# Designing an antibody Fv against a bacterial helix-turn-helix protein

How does an antibody grip a surface where charged side chains, greasy patches and bare backbone lie side by side? Burying a polar group costs it its water, so a binder must cover the nonpolar parts while finding partners for the rest. That is the problem posed by this site, a set of helices and connecting loops on a bacterial HTH cro/C1-type domain-containing protein.

The target sequence is: MSTETIGEKLRHIREEKELPLRKVAALLDIDVAILSKMERGERRITKEVVLKLADIYGYNADDLLVSFLSDKILYEIQDEDLGIEALKVAEERAKYIKANKKK

The starting Fv is: VH: QVQLVQSGAEMKKPGASVKVSCKASGYPITDSPIHWVRQAPGQGLEWMGWINPKIGLTNYAQKFQDWVTMTRDTSINTAYMELRLRSDDTAVYYCARPLSSRHPLVLEDWGQGTLVTVSS VL: DIQMTQSPSFLSASVGDRVTITCRASQGILIFVAWYQQKPGKAPKLLIYAASKLQRGVPSRFGGSGSGTEFTLTISSLQPEDFATYYCQQGLGDSITFGPGTKVEIK

A model of the two together, with the target as the first chain:
């Protein structure tokens, strides 16, 4: 697991594909400055933007969504002494919930 | 109904290039990436790369980076794979379309394959 | 690059047998594995994606499981039409790697 934020990950993917920021911002129909801030972690990235970028970049969308969700979770727990223990409990609860949905 | 129809078999010498076409029907190719996968006789599958036909963005497997060019002509709904051939490039070349935008690396629809034979 | 291995390379089994094919990735790939069936002279056919999801039109005797680095394809009751080569495939990130294949022969 990388320690990079979802924004940093998306920036690295864009740079690997040699796509200029302005071209990607145009495809998203947003201001270049807004996309730049999203990539630097200075502006919130929505799930919709993550999925659009996955499509543009030909990147596994669910892989990016795991990174996106991981960032949201870490933001909520990063300053909590019991954050790791809460994650352990949440994982077990999530597994139980998922198993019952498949029924 | 989605269908991918490829150009016919080719016979080439080492050093020549081959350009295999993949014509899509049932959807505009701008809606989905096209992957290229090859298979040497008696061997396994080998991913070569993909193209996003809407914007022309490509991603090649490292092995093919300097040897393959993937292009498209959206006006005739066709993708192309061009390869600069070496003697070990005899294979069946497939185009393939992913399951969905959510699963761009899961290959649902496949062309019939194009045999490219390279002989001295 | 992520490498995929498969075991066994070859197996022979009787109609009705339970068959298990194993695939291993050189690094963690979460659940991003697909399985394909290929019969001689034909293009591959998608069976399973996301490690365990059955593609539409695929018989329920096919199943998949696993996460991380180890994955299995199971055929619960082998049928004569299941004679084929089976490939696993990783799809983490933006690239694809296929396993080397498992050839299944029916006696």
């Amino acid at each position: 697991m990388s320690t990079e934020t979802i924004g940093e990950k998306l920036r690295h993917i864009r740079e690997e594909k040699e796509l200029p920021l302005r071209k990607v911002a145009a495809l998203l129909d947003i201001d270049v400055a807004i996309l730049s801030k999203m990539e630097r972690g200075e502006r919130r990235i929505t799930k919709e933007v993550v999925l659009k970028l996955a499509d543009i970049y030909g990147y596994n969308a669910d892989d990016l969504l795991v990174s996106f969700l991981s960032d949201k979770i870490l933001y909520e727990i990063q300053d909590e002494d019991l954050g790791i223990e809460a994650l352990k409990v949440a994982e077990e609860r999530a597994k139980y919930i998922k198993a019952n949905k498949k029924k | 109904q989605v269908q991918l129809v490829q150009s016919g078999a080719e016979m080439k010498k080492p050093g020549a290039s081959v350009k295999v076409s993949c014509k899509a029907s049932g959807y505009p190719i701008t809606d989905s990436p096209i992957h290229w996968v090859r298979q040497a006789p008696g061997q396994g599958l080998e991913w070569m790369g993909w193209i996003n036909p809407k914007i022309g963005l490509t991603n090649y497997a490292q092995k093919f980076q300097d040897w393959v060019t993937m292009t498209r002509d959206t006006s005739i709904n066709t993708a192309y794979m061009e390869l600069r051939l070496r003697s070990d490039d005899t294979a069946v070349y497939y185009c393939a379309r992913p399951l969905s935008s959510r699963h761009p690396l899961v290959l649902e629809d496949w062309g019939q394959g194009t045999l490219v034979t390279v002989s001295s | 690059d992520i490498q995929m291995t498969q075991s066994p390379s070859f197996l022979s089994a009787s109609v009705g047998d339970r068959v298990t094919i194993t695939c291993r990735a050189s690094q963690g790939i979460l659940i991003f594995v697909a399985w394909y069936q290929q019969k001689p002279g034909k293009a591959p056919k998608l069976l399973i994606y996301a490690a365990s999801k059955l593609q539409r039109g695929v018989p329920s005797r096919f199943g998949g499981s696993g996460s991380g680095t180890e994955f299995t394809l199971t055929i619960s009751s082998l049928q004569p039409e299941d004679f084929a080569t089976y490939y696993c495939q990783q799809g983490l990130g933006d690239s694809i790697t296929f396993g080397p294949g498992t050839k299944v022969e029916i006696k």

All structures and binding changes here are computed, and none has been checked by experiment. Binder residues are marked heavy or light and numbered sequentially along each chain, not by an antibody scheme; unmarked residues belong to the target.

At the start, heavy CDR-H2 lies against Lys17, Leu19, Leu27 and Ile56 to Gly58, while heavy Arg102 forms a salt bridge with Asp62. The light chain covers Tyr59, Asn60, Asp62, Asp63 and Val66, and light Asp94 pairs with Lys17 close to the like-charged Glu16. Each mutant is made from, and compared with, the best design so far, called the incumbent.

1. What does heavy Leu105Val do in CDR-H3? It is expected to hurt. The leucine only grazes Gly58 and Asn60, whereas valine packs on Asn60, and heavy Pro104 gains contact with Gly58 and Tyr59. These added contacts do not explain the loss, and the starting design remains the incumbent.

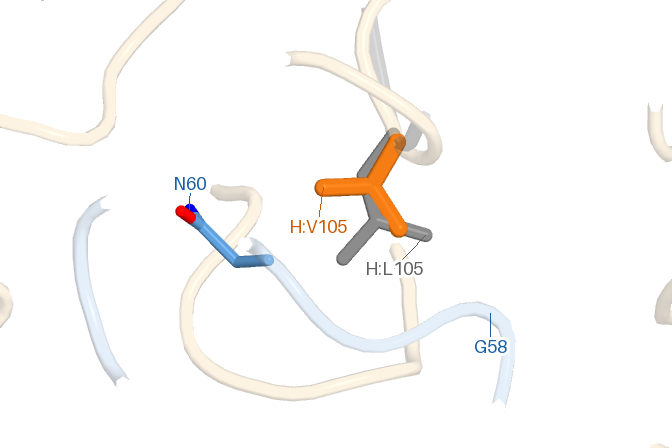
Heavy Leu105Val is shown near Gly58 and Asn60, with the old side chain gray, the new one orange and target residues blue. Only one of the repeated predictions is pictured each time, with dashes for its possible hydrogen bonds; a bond that most other predictions lack is treated as absent in the text.

2. How does light Gly93Asn fare in CDR-L3? The predicted effect is strongly negative. The glycine hydrogen-bonds through its backbone to Asp63 and to the backbone of Asn60. The mutant yields no reliable bound structure, so its contacts cannot be read, but a side chain may be hard to accommodate where the chains approach so closely.

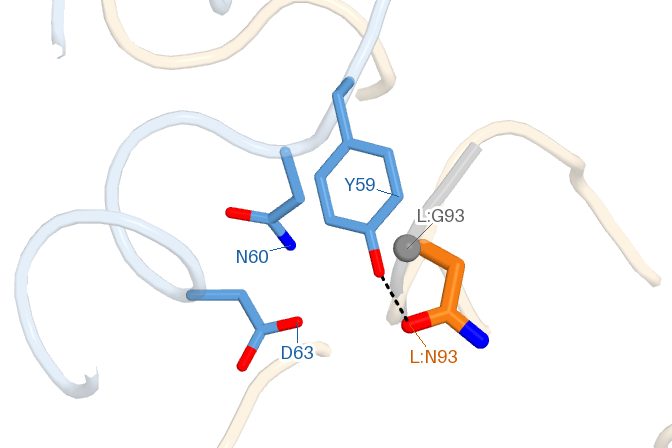
Light Gly93Asn is shown with Tyr59, Asn60 and Asp63.

3. What about the smaller substitution light Gly93Ser? The modelled interaction gets weaker. Serine keeps the Asn60 backbone bond and packs on Tyr59, but the bond to Asp63 disappears. Light Leu92 trades its Asp63 packing for a hydrogen bond to Asn60, and heavy Leu57 leaves Leu19. Even a small side chain seems to reseat the loop, so glycine stays.

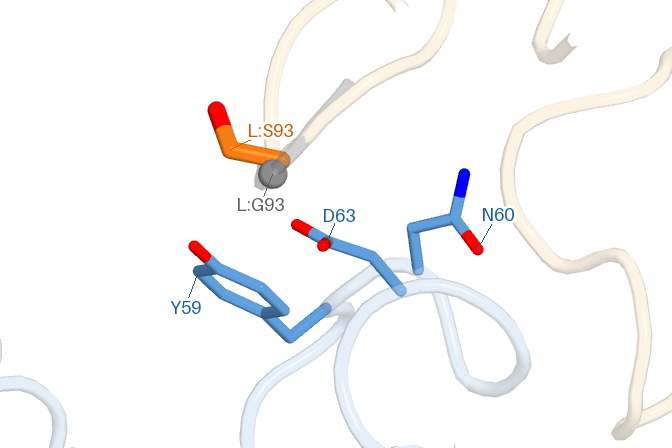
Light Gly93Ser appears beside Tyr59, Asn60 and Asp63.

4. In CDR-H2, what comes of heavy Leu57His? This mutant is inferior by the score. Leucine packs on both Lys17 and Leu19, while histidine retains only Leu19. The stem of a lysine is hydrocarbon, and a polar ring probably covers it less well than leucine does.

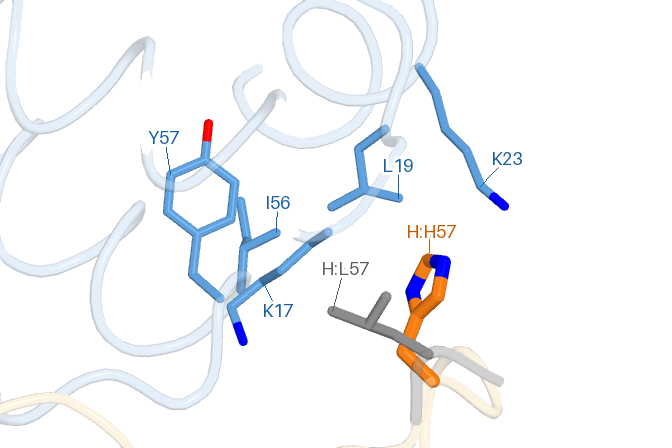
Heavy Leu57His is drawn among Lys17, Leu19, Lys23, Ile56 and Tyr57.

5. How does heavy Pro104Lys affect CDR-H3? It is predicted to boost binding. Proline packs on Asn60; lysine instead lies along Asp55 and Gly58 and forms a salt bridge with Asp55. Heavy Leu57 also gains contact with Tyr57. Pairing a previously unused carboxylate plausibly drives the gain, and this mutant becomes the incumbent.

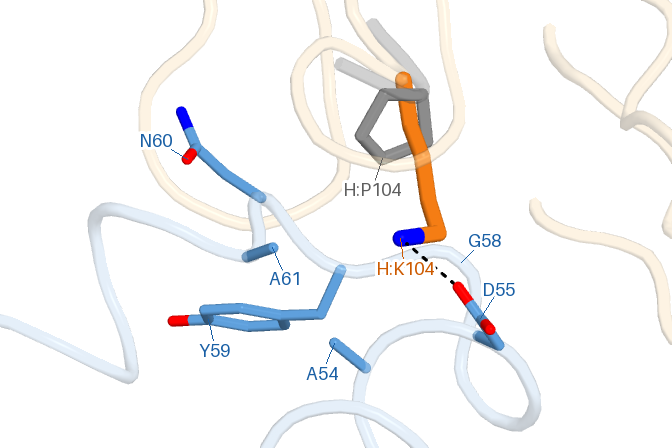
Heavy Pro104Lys is shown with Ala54, Asp55 and Gly58 through Ala61.

6. What happens with heavy Leu57Thr? The substitution is predicted to diminish binding. Leucine now packs on Lys17, Leu19 and Tyr57, and the shorter threonine gives these up for a glancing touch on Ile56. Together with the histidine result, this suggests that the position needs both reach and nonpolar surface.

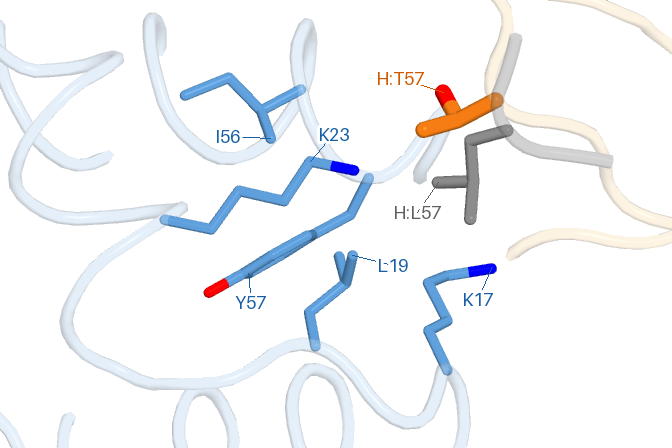
Heavy Leu57Thr is drawn among Lys17, Leu19, Lys23, Ile56 and Tyr57.

7. Where does heavy Trp50Glu, also in CDR-H2, leave the design? The predicted effect is negative. Tryptophan rests on Tyr57 and Gly58, whereas glutamate hardly reaches Gly58, and heavy Leu57 loses its hold on Lys17 and Tyr57. A flat ring suits the backbone that a glycine leaves exposed, and this one may also brace its neighbour.

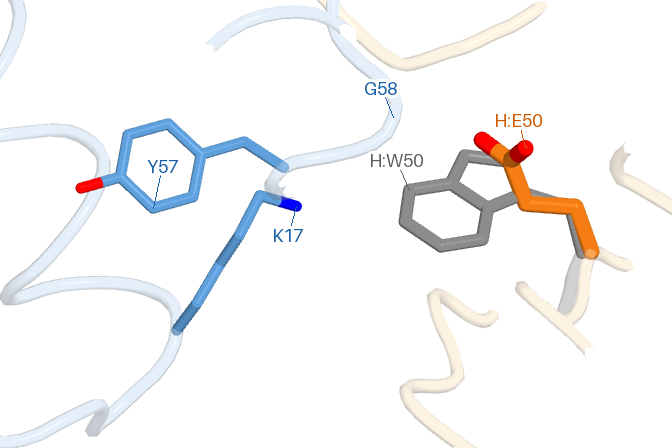
Heavy Trp50Glu appears with Lys17, Tyr57 and Gly58.

8. Turning to CDR-L1, what does light Phe32Asn do? The modelled interaction gets much weaker. Phenylalanine spans Asn60, Asp62 and Asp63, while asparagine offers only a hydrogen bond to Asn60. Although these target residues are polar, broad packing across them appears to be worth more than that bond.

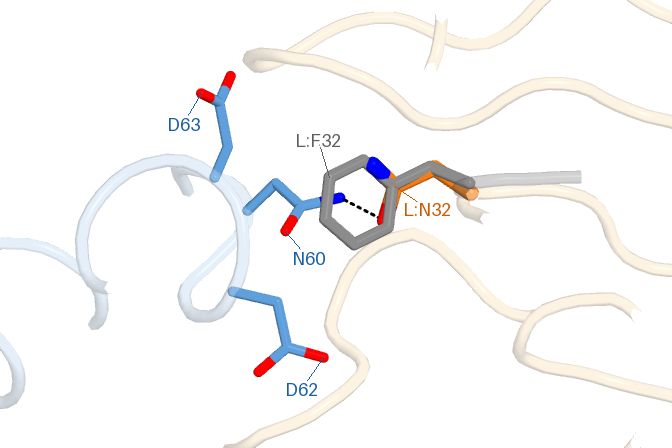
Light Phe32Asn is shown against Asn60, Asp62 and Asp63.

9. And if the substitution is the nonpolar light Phe32Val? It is expected to hurt badly. No trustworthy complex emerges to compare with the ring's packing on Asn60, Asp62 and Asp63. Since a small polar and a small nonpolar residue both fall short, the ring's size and shape are probably what count, and phenylalanine stays.

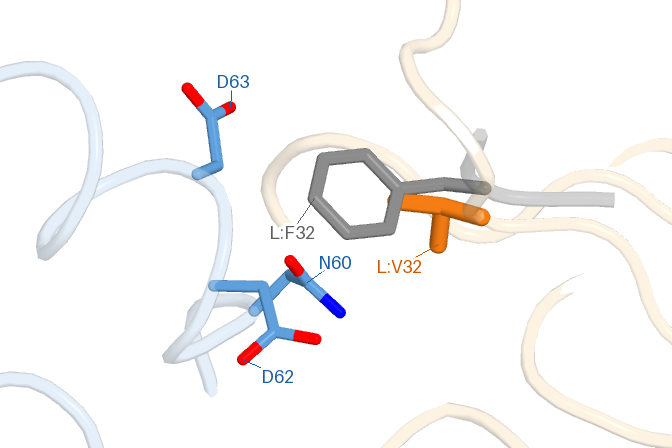
Light Phe32Val is shown against Asn60, Asp62 and Asp63.

10. Does heavy Ser32Gly, in CDR-H1, make a difference? The mutant is superior by the score and becomes the incumbent. Neither residue makes lasting contact with the target, so the contacts offer no explanation. Glycine may let the loop settle differently, but that is conjecture.

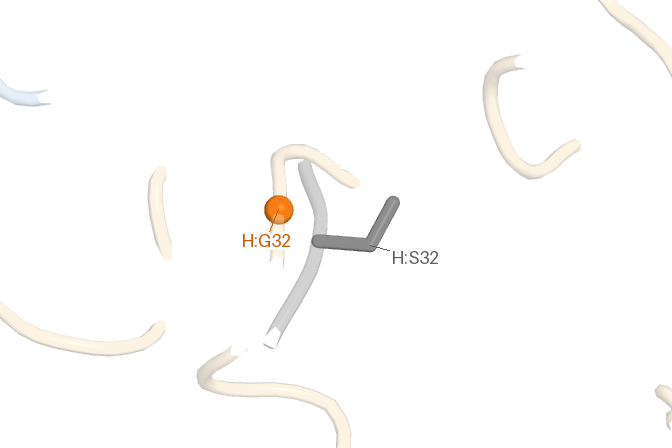
Heavy Ser32Gly is shown with no target residue near enough to draw.

11. What follows from heavy Ile55Arg in CDR-H2? It is predicted to diminish binding sharply. Arginine still packs on Leu27, as isoleucine does, but heavy Asn52 loses its hydrogen bond to the Ile56 backbone. A long, charged side chain on this greasy patch probably disturbs the loop around it.

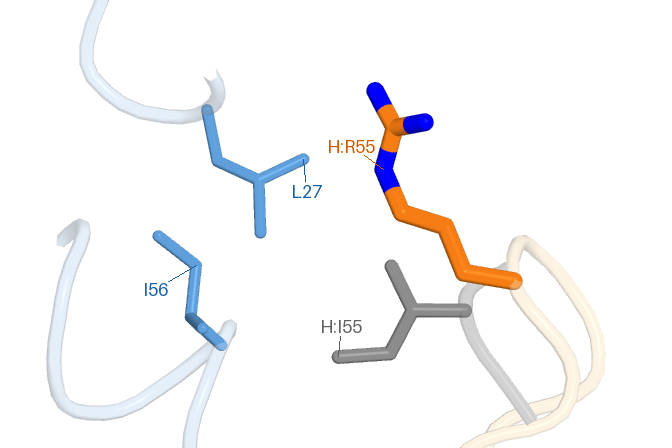
Heavy Ile55Arg appears beside Leu27 and Ile56.

12. How does light Gly93Gln compare with the incumbent? It is inferior by the score. Like serine, glutamine packs on Tyr59 and keeps the Asn60 backbone bond while losing the bond to Asp63. Light Leu92 again shifts from Asp63 to Asn60, and light Leu30 leaves Val66. Glycine seems to fit best, though size alone cannot explain why asparagine fares worse than the longer glutamine.

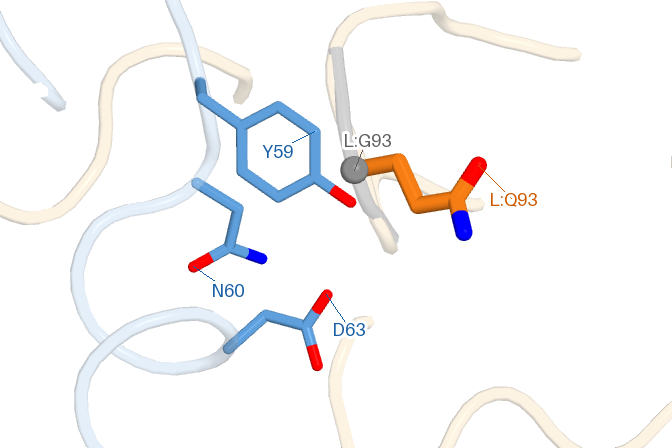
Light Gly93Gln is drawn with Tyr59, Asn60 and Asp63.

13. Back in CDR-H3, what does heavy Ser101Leu bring? Predicted binding is essentially unchanged. Serine brushes Asp55 and Ala61, while leucine packs on Asp55, and heavy Lys104 gains packing and a backbone hydrogen bond with Tyr59. The cost of shielding a carboxylate with hydrocarbon may offset these additions. The incumbent keeps its serine.

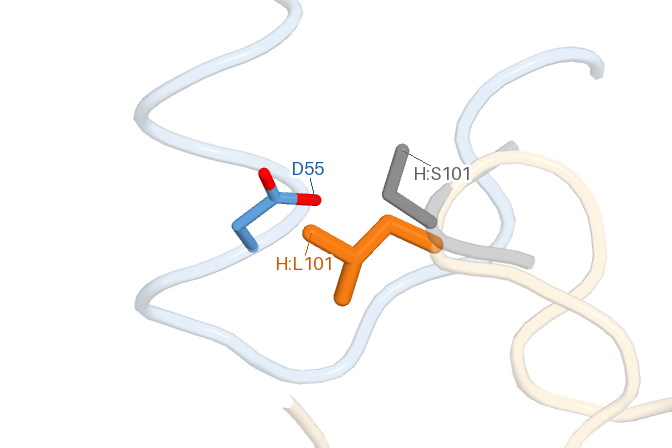
Heavy Ser101Leu is shown next to Asp55.

14. What is the effect of heavy Lys104Trp? The modelled interaction gets weaker. Tryptophan packs on Asp55 and Gly58, as lysine does, and heavy Arg102 gains contact with Leu51, but the salt bridge to Asp55 is gone. That points to charge as an important part of the lysine's contribution, and lysine stays.

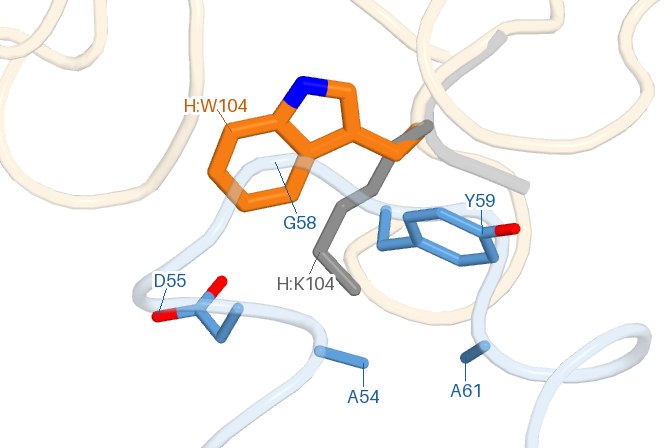
Heavy Lys104Trp is drawn with Ala54, Asp55, Gly58, Tyr59 and Ala61.

15. What does heavy Pro33Leu do in CDR-H1? It is expected to help. Proline has no persistent contact with the target, whereas leucine reaches Gly58, already covered in part by heavy Trp50 and heavy Lys104. It probably fills spare room over the glycine, and the mutant becomes the incumbent.

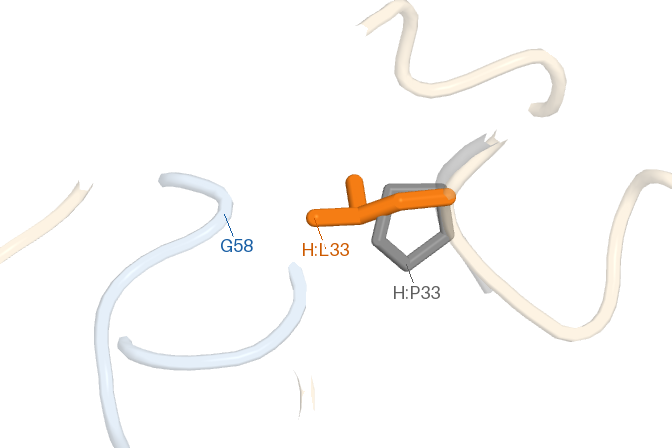
Heavy Pro33Leu appears beside Gly58.

16. How does heavy His103Tyr perform in CDR-H3? It is about level by the score. Either ring only skims Asp62. Heavy Arg102 adds packing on Asp62 and heavy Lys104 bonds to the Tyr59 backbone, yet neither yields a clear predicted gain. The position seems peripheral, and the incumbent keeps its histidine.

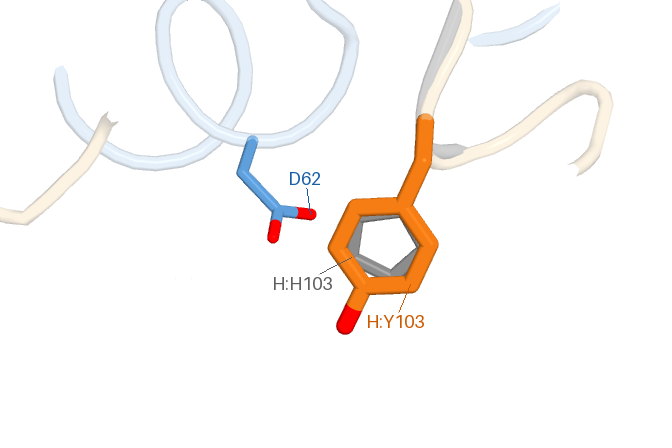
Heavy His103Tyr is shown next to Asp62.

The best design overall carries heavy Ser32Gly/Pro33Leu/Pro104Lys with the light chain unchanged. It is far superior to the start by the score, and its interface is modelled with confidence.

Its sequence is: VH: QVQLVQSGAEMKKPGASVKVSCKASGYPITDGLIHWVRQAPGQGLEWMGWINPKIGLTNYAQKFQDWVTMTRDTSINTAYMELRLRSDDTAVYYCARPLSSRHKLVLEDWGQGTLVTVSS VL: DIQMTQSPSFLSASVGDRVTITCRASQGILIFVAWYQQKPGKAPKLLIYAASKLQRGVPSRFGGSGSGTEFTLTISSLQPEDFATYYCQQGLGDSITFGPGTKVEIK

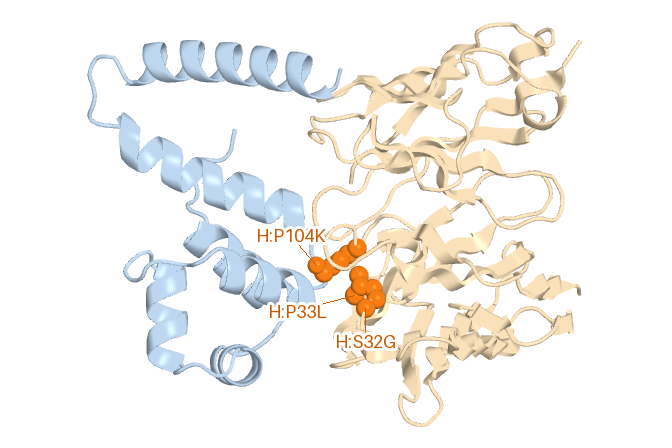
The whole final complex is shown with the target pale blue, the binder pale orange and the side chains that differ from the start as orange spheres.

So what does this target want? The predictions favor close cover of the stretch from Asp55 to Asp63. On the heavy chain, that means Trp50 and Leu33 over the target's Gly58, and a positive charge at heavy 104 to pair with Asp55. They also favor aliphatic side chains at heavy 55, against Leu27, and at heavy 57, against Lys17 and Tyr57. Glycine is preferred at heavy 32 for reasons the contacts do not reveal.

On the light chain, they favor a broad ring at position 32 and glycine at 93, whose backbone bonds to Asn60 and Asp63. The salt bridges from heavy Arg102 to Asp62 and from light Asp94 to Lys17 persist in the final model, as do the backbone contacts made by heavy Asn52, though none of these positions is varied.

The predictions argue against a side chain at light 93, a small residue at light 32, and polar or charged replacements at heavy 50, 55 and 57. Extra contacts alone are no guide: they bring no clear predicted gain with the substitutions at heavy 101 and 103, and accompany a predicted loss with valine at heavy 105.